Q: The target is a DUF3237 domain-containing protein from Bacillota.

Target sequence: MNLEAEHIMTIHVQCSKDMEVRNNGAGFLRVIPIIGGRVEGKICGEVVPGGADWNTSLEADISHVCARYLIKTDDGEYIDVHNEGNIRFDINSKIKTSPKFKADIKGKYAWLNYGVYVAALDFGNQEGQVIITVYKLK

Starting minibinder: SERKRQLKEARKKLRKAQKKSGDDLRKAAKDVAKALKDVAGELAPMFRFLAQNHPEALVKLAQEFLDQNE

Modelled complex:
């Protein structure tokens, strides 16, 4: 059986310079601030400043990503994003993660509270830009 | 060719970056990513991001890229 996925949204995240906590015994921790961005697709809105990626490097090219932030939709709702994954930076393939969402159960985006979501992670044309393409499994 | 010249310059900058740590590594990694900008194709955005936020990953992946493009 092949799984199929539907594109939901593309999140353009703007990051700033990381803050290095460095090796804490469980890996090299850096915190990468999220300072804004834009969301397009079935959901349109802004990335709310104030989130961050709590990123632990296990090797030069292997890290654990744990990004937490809010999206404010153009129609005024807030969506909580928890995008997490163990990733390898690789010149031959794209990075994948498994984001989770929380939204008001009485709002337009309550459907985000259910289902299985995956994301592909790319990088943008300007410094600090990360592009997260989100799909929902059918 | 221009590509060969750019690759040679990138290898030189990478060797310098491999000798550095801390903030010096960040600066050197940005130089590597800049030198690779026109030869890295679709990888250039990733190299730019890594130079800023994962300089040790940039160094490793730049070496792998250059080894594949000798």
């Amino acid at each position: 059986m092949n799984l199929e996925a539907e594109h939901i949204m593309t999140i353009h995240v703007q990051c700033s310079k990381d803050m290095e906590v460095r090796n804490n015994g469980a890996g090299f921790l850096r915190v990468i601030p999220i300072i804004g961005g834009r969301v397009e697709g079935k959901i349109c809105g802004e990335v709310v400043p104030g989130g961050a990626d709590w990123n632990t490097s296990l090797e030069a090219d292997i890290s654990h990503v744990c990004a937490r932030y809010l999206i404010k939709t153009d129609d005024g709702e807030y969506i909580d994003v928890h995008n997490e994954g163990n990733i390898r930076f690789d010149i031959n393939s794209k990075i994948k993660t498994s984001p989770k969402f929380k939204a008001d159960i009485k709002g337009k985006y309550a459907w985000l509270n259910y289902g299985v979501y995956v994301a592909a992670l790319d990088f943008g044309n300007q410094e600090g830009q990360v592009i997260i393409t989100v799909y929902k499994l059918k | 060719s221009e590509r060969k010249r750019q690759l040679k310059e990138a290898r030189k900058k990478l060797r310098k970056a491999q000798k550095k740590s801390g903030d010096d590594l960040r600066k050197a990694a940005k130089d590597v990513a800049k030198a690779l900008k026109d030869v890295a194709g679709e990888l250039a955005p990733m190299f730019r991001f890594l130079a800023q936020n994962h300089p040790e990953a940039l160094v490793k992946l730049a070496q792998e890229f250059l080894d594949q493009n000798e």

A: All structures and effects discussed here are a model's predictions, plausible but not confirmed by measurement.

Q: What does H54→F do, in the binder's loop between helices 3 and 4?

A: Predicted binding is improved, making this mutant the current lead. Histidine lies against target R30 and F89 and hydrogen-bonds to R30. Phenylalanine gives up that bond but also reaches target I32 and N55, so broader nonpolar contact probably outweighs the loss.

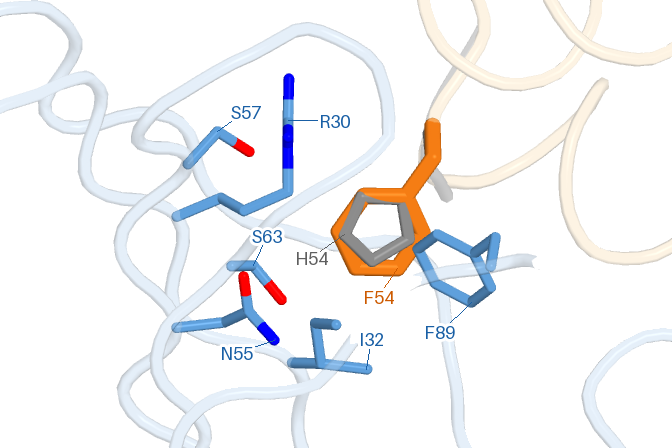
H54→F, with the old side chain gray, the new one orange, and target residues including R30, I32 and F89 blue. Each close-up shows one of several predicted models, with close polar atoms joined by dashes; the text follows the consensus of the predictions, so the two can differ.

Q: What about R26→Q + F49→E + K60→N, in helices 2, 3 and 4?

A: This mutant underperforms the current lead in silico. Binder R26 loses its salt bridges to target D18 and E20, and K60 its bridge to target D61. Glutamate at 49 bonds to the target's G128 backbone but gives up phenylalanine's hydrophobic contact with V130. Any of these losses could contribute.

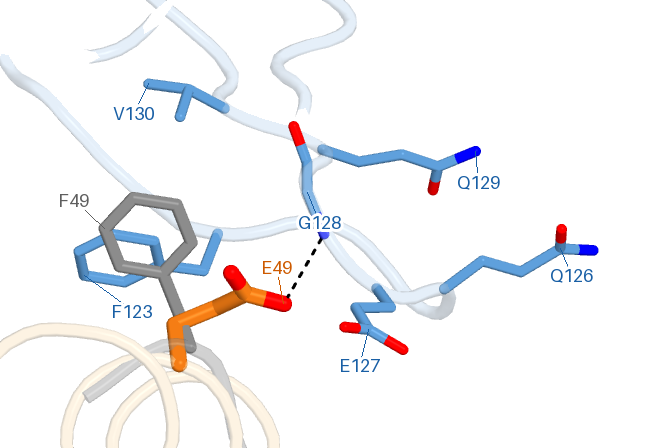
F49→E beside target F123, E127, G128 and V130.

Q: And E56→K + L61→P + Q68→K, all in helix 4?

A: Together they are expected to reduce affinity. Position 56 loses its salt bridge to target R30, and proline only grazes the target's F89–I91 stretch, where leucine sits snugly. Proline also tends to disrupt helices. K68 gains contact with target I91 and a hydrogen bond to N92, apparently too little to compensate.

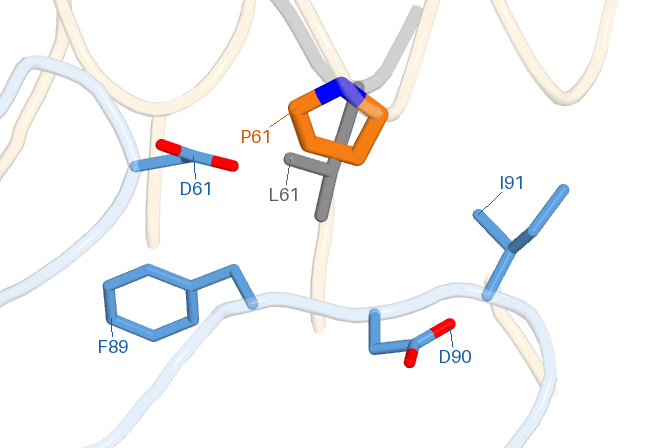
L61→P beside target F89, D90 and I91.

Q: How does F54→L + E56→K + E64→Q fare, in the loop and helix 4?

A: It outperforms in silico and becomes the current lead. Leucine keeps contact with target R30 and F89 but not I32 or N55, while K56 stays against target A60 without the R30 salt bridge. Glutamine at 64 removes a negative charge near target D61 and hydrogen-bonds to D90 and the I91 backbone. Binder F65 also settles against I91. Relieved repulsion may explain the gain, though no substitution is isolated.

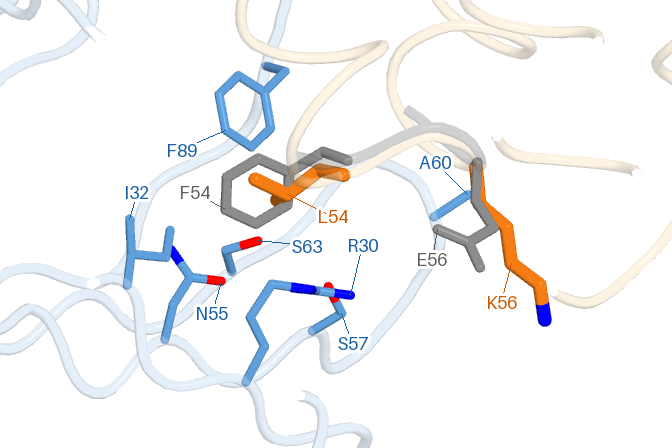
F54→L + E56→K near target R30, A60 and F89.

Q: What happens with Q64→K on that lead?

A: Predicted binding is unchanged, so glutamine stays. Lysine loses the hydrogen bonds to target D90 and I91 and approaches the positively charged R88, at little apparent cost.

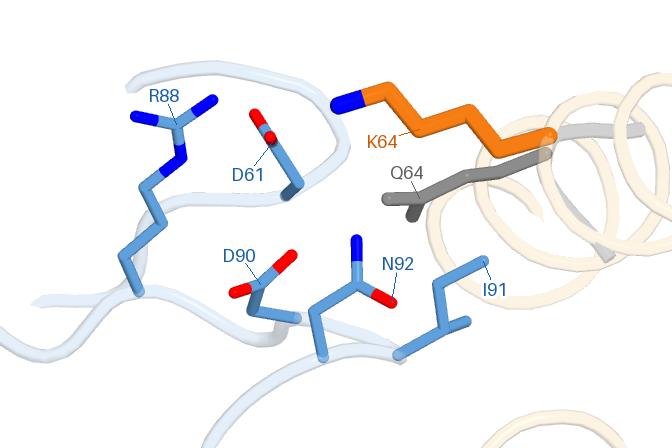
Q64→K near target R88, D90 and I91.

Q: And K56→V, early in helix 4?

A: It performs like the current lead in silico and is not kept. Either side chain rests on target A60, suggesting that the positive charge is dispensable.

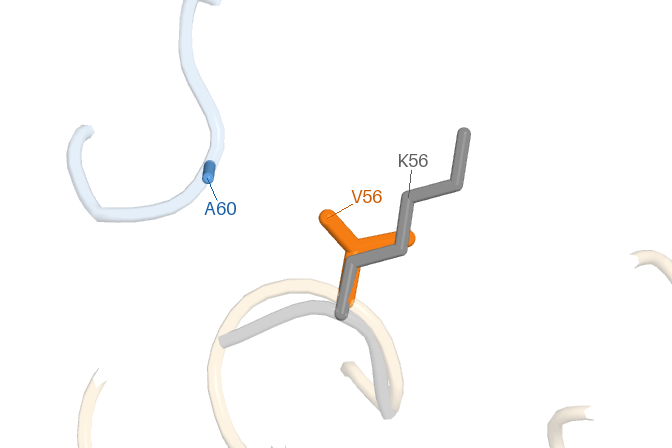
K56→V beside target A60.

Q: What does L43→F do in helix 3?

A: Expected affinity stays about the same, and leucine remains. Both hydrophobic side chains meet target I91, and the larger ring finds no additional partner.

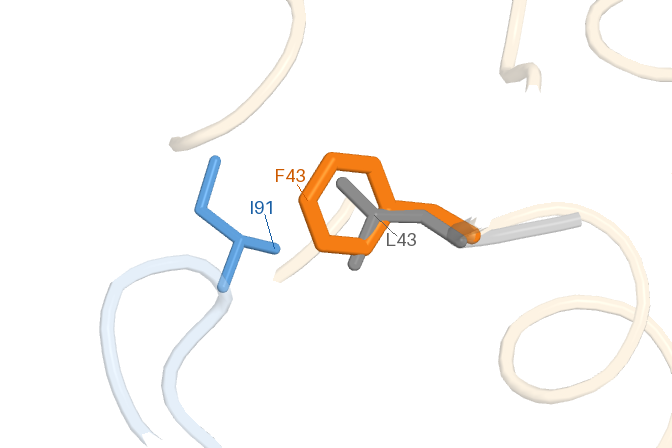
L43→F beside target I91.

Q: How about Q64→S?

A: Predicted binding is essentially unchanged, as is the current lead. The shorter serine only brushes target I91 and lacks glutamine's hydrogen bonds, which suggests that they contribute little.

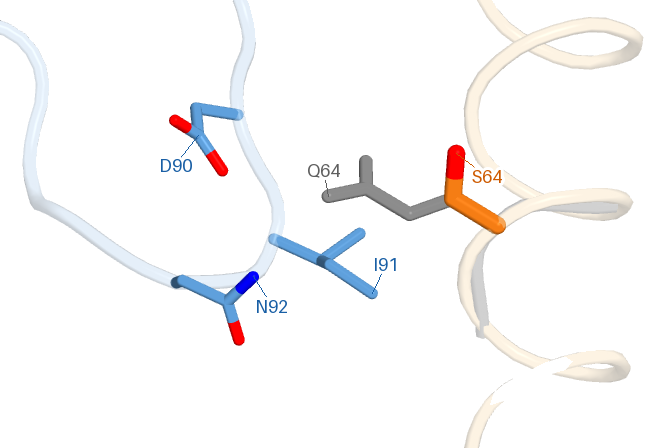
Q64→S near target D90, I91 and N92.

Q: What comes of M46→W + Q64→M + F65→V, across helices 3 and 4?

A: Predicted binding is greatly reduced. Tryptophan keeps methionine's contact with target F123 and adds F89, I95 and a hydrogen bond to D122. However, position 64 loses its hydrogen bonds, binder F47 leaves target I91, and binder K60 loses its bridge to D61. Valine still touches I91, but is smaller than phenylalanine and less suited to a helix. The cause cannot be assigned to one substitution.

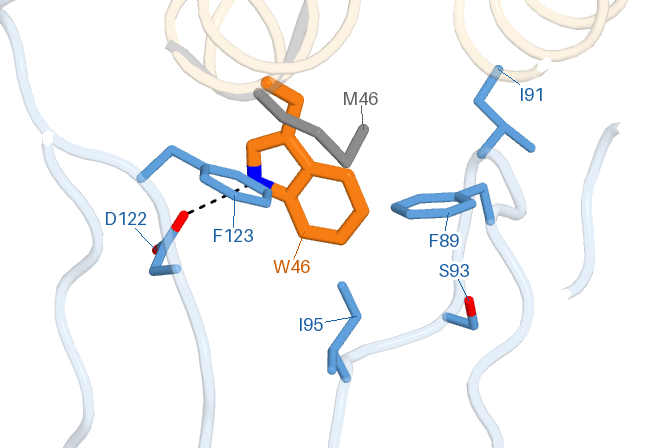
M46→W among target F89, I95, D122 and F123.

Q: And Q64→R?

A: It ties with the current lead in silico and is set aside. Arginine exchanges the hydrogen bonds to target D90 and I91 for a salt bridge to D61, seemingly an even trade.

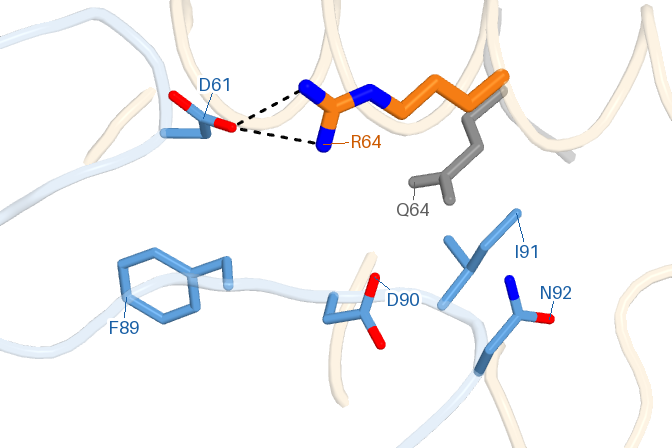
Q64→R near target D61, D90 and I91.

Q: What about N53→Y, at the end of helix 3?

A: This substitution is expected to enhance affinity, and the mutant becomes the current lead. Asparagine touches target I32, and its backbone bonds to R30. Tyrosine preserves both interactions, extends across target S16, D18 and G128, and hydrogen-bonds to the S16 backbone. A large ring with a polar tip probably suits this partly polar surface beyond asparagine's reach.

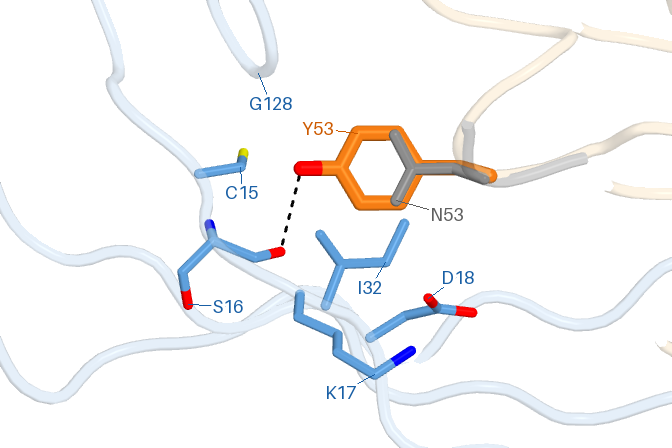
N53→Y among target S16, D18, I32 and G128.

Q: What does F65→V do alone?

A: It underperforms by a wide margin in silico. Phenylalanine lies against target I91, but the mutant cannot be placed reliably on the target, so its contacts are unknown. The ring may support both the interface and helix 4, and its loss could also account for the earlier mutant containing V65.

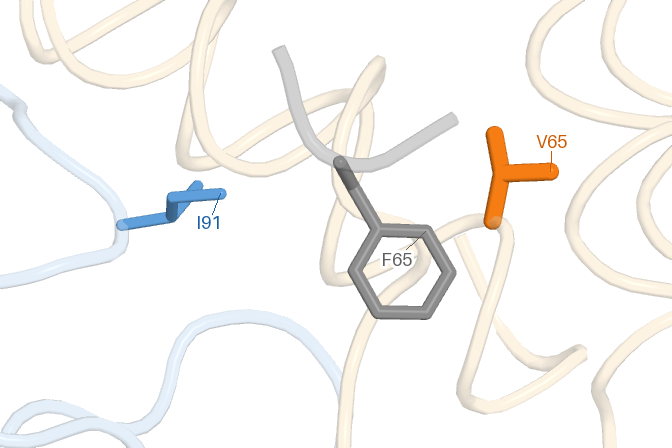
F65→V beside target I91, with the mutant overlaid on the current lead's pose.

Q: How does R26→H + L54→N + L61→I compare?

A: Predicted binding is about level, so the current lead stands. At 26, a hydrogen bond to target E20 replaces the salt bridges. N54 keeps target R30 but loses F89, while I61 keeps F89 but loses D90 and I91. New contacts elsewhere, including binder A57 against F89, may offset these losses.

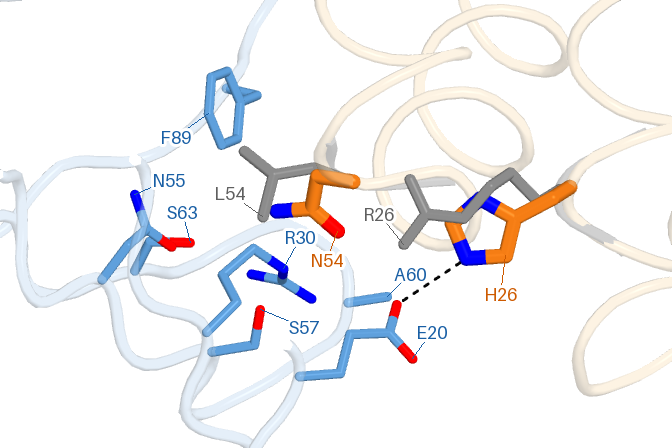
L54→N + R26→H near target E20, R30 and F89.

Q: And L61→F, in helix 4?

A: Predicted binding is reduced. Phenylalanine meets target F89, D90 and I91 just as leucine does, but binder F47 loses I91 while A57 gains F89. The bulkier ring may unsettle neighboring side chains.

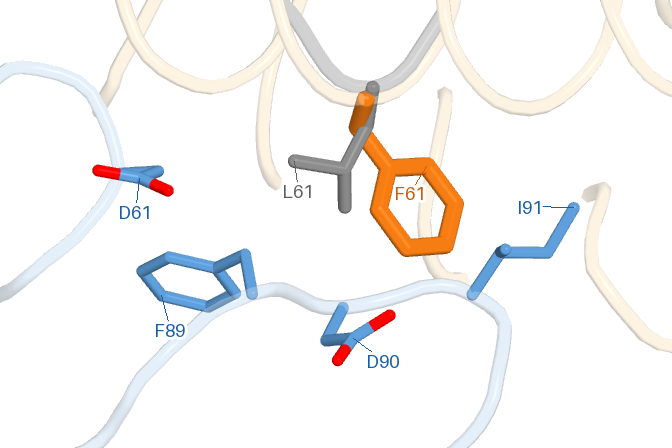
L61→F beside target F89, D90 and I91.

Q: What about Q64→N?

A: No real change in affinity is expected, and glutamine is retained. In the current lead it simply leans on target I91, and the shorter amide loosens that apparently minor contact.

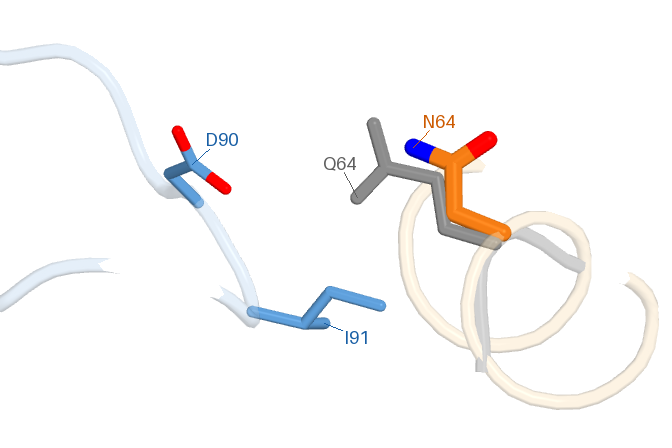
Q64→N near target D90 and I91.

Q: What happens with Q6→R + R48→L + L54→F, in helix 1, helix 3 and the loop?

A: The mutant matches the current lead in silico without replacing it. Position 6 has no lasting target contact either way. Leucine at 48 loses arginine's hydrogen bond to the target's N125 backbone and lies along Q126 and E127, while F54 regains target I32 and N55. The effects may cancel, or each may be small.

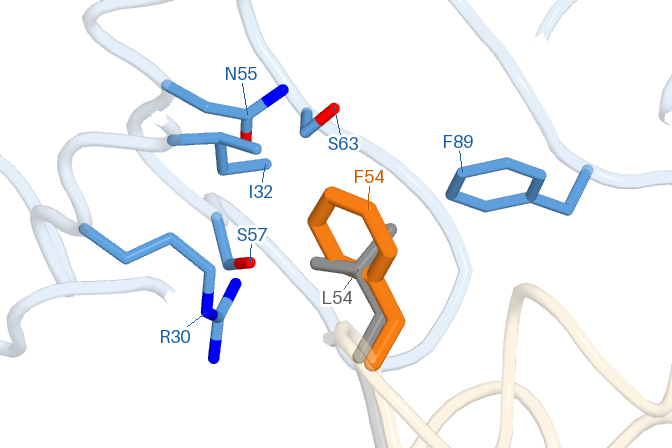
L54→F among target R30, I32, N55 and F89.

Q: What does Q64→K do now that the binder carries Y53?

A: It is expected to reduce affinity sharply. Glutamine's contact with target I91 dwindles with lysine, the binder shifts position, and binder Q52 loses its bond to the target's G128 backbone. The same substitution is neutral in the earlier lead, and the local contacts do not clearly explain the difference.

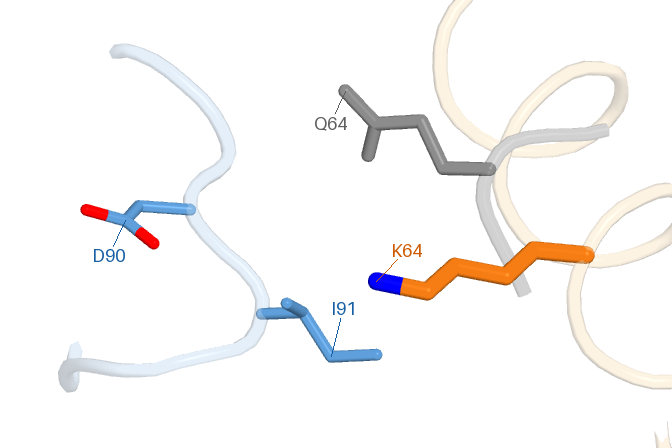
Q64→K near target D90 and I91.

Q: And S21→T, in the loop before helix 2?

A: This mutant underperforms in silico. Neither residue steadily touches the target, so direct contacts offer no explanation. Binder F47 and Q64 lose target I91, and Q52 its bond to G128, possibly an indirect effect of the branched side chain on the loop.

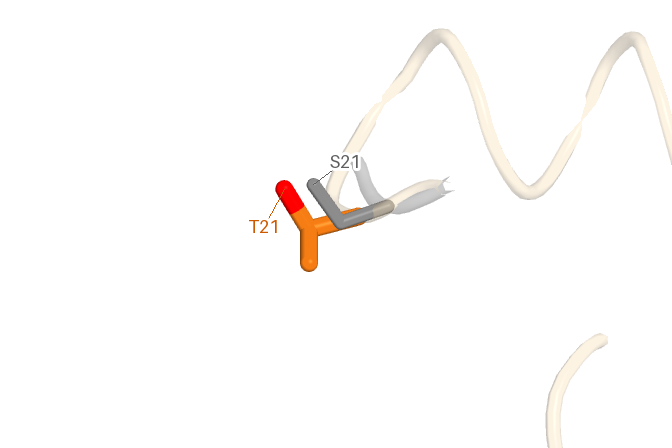
S21→T, with no target residue near enough to show.

Q: Which design is best overall?

A: The one carrying N53→Y + H54→L + E56→K + E64→Q. Its predicted binding is greatly improved over the start, and its interface is modelled with confidence.

Final sequence: SERKRQLKEARKKLRKAQKKSGDDLRKAAKDVAKALKDVAGELAPMFRFLAQYLPKALVKLAQQFLDQNE

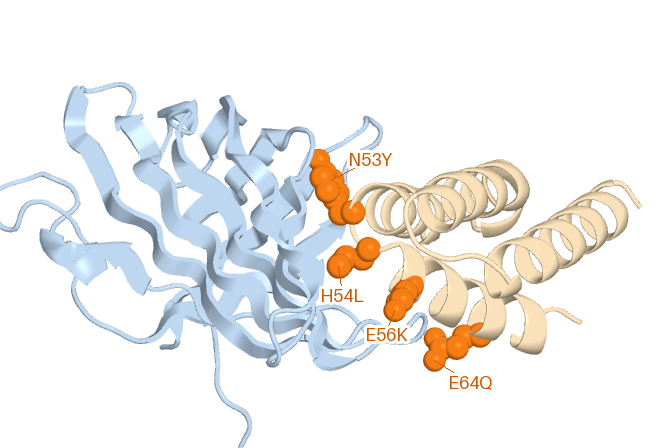
The final complex, with the target pale blue, the binder pale orange, and side chains that differ from the start as orange spheres.

Q: What does this target want from a binder?

A: The predictions favor hydrophobic cover for target F89 and I91, supplied by binder L43, F47, L50, L61 and F65, and for target F123 and V130, supplied by P45, M46 and F49. Single substitutions support tyrosine at 53, phenylalanine over valine at 65, and leucine over phenylalanine at 61. At 54, leucine or phenylalanine fits, though asparagine is tolerated in combination.

Around this core, binder R26 and K60 pair with target acids, while 43 and 56 allow some variation. A neutral polar residue looks safest at 64, near target D61 and D90, since tolerance for lysine depends on the surrounding design. The predictions also disfavor threonine at 21 and, from combined substitutions only, caution against proline within helix 4 and a charge in place of F49.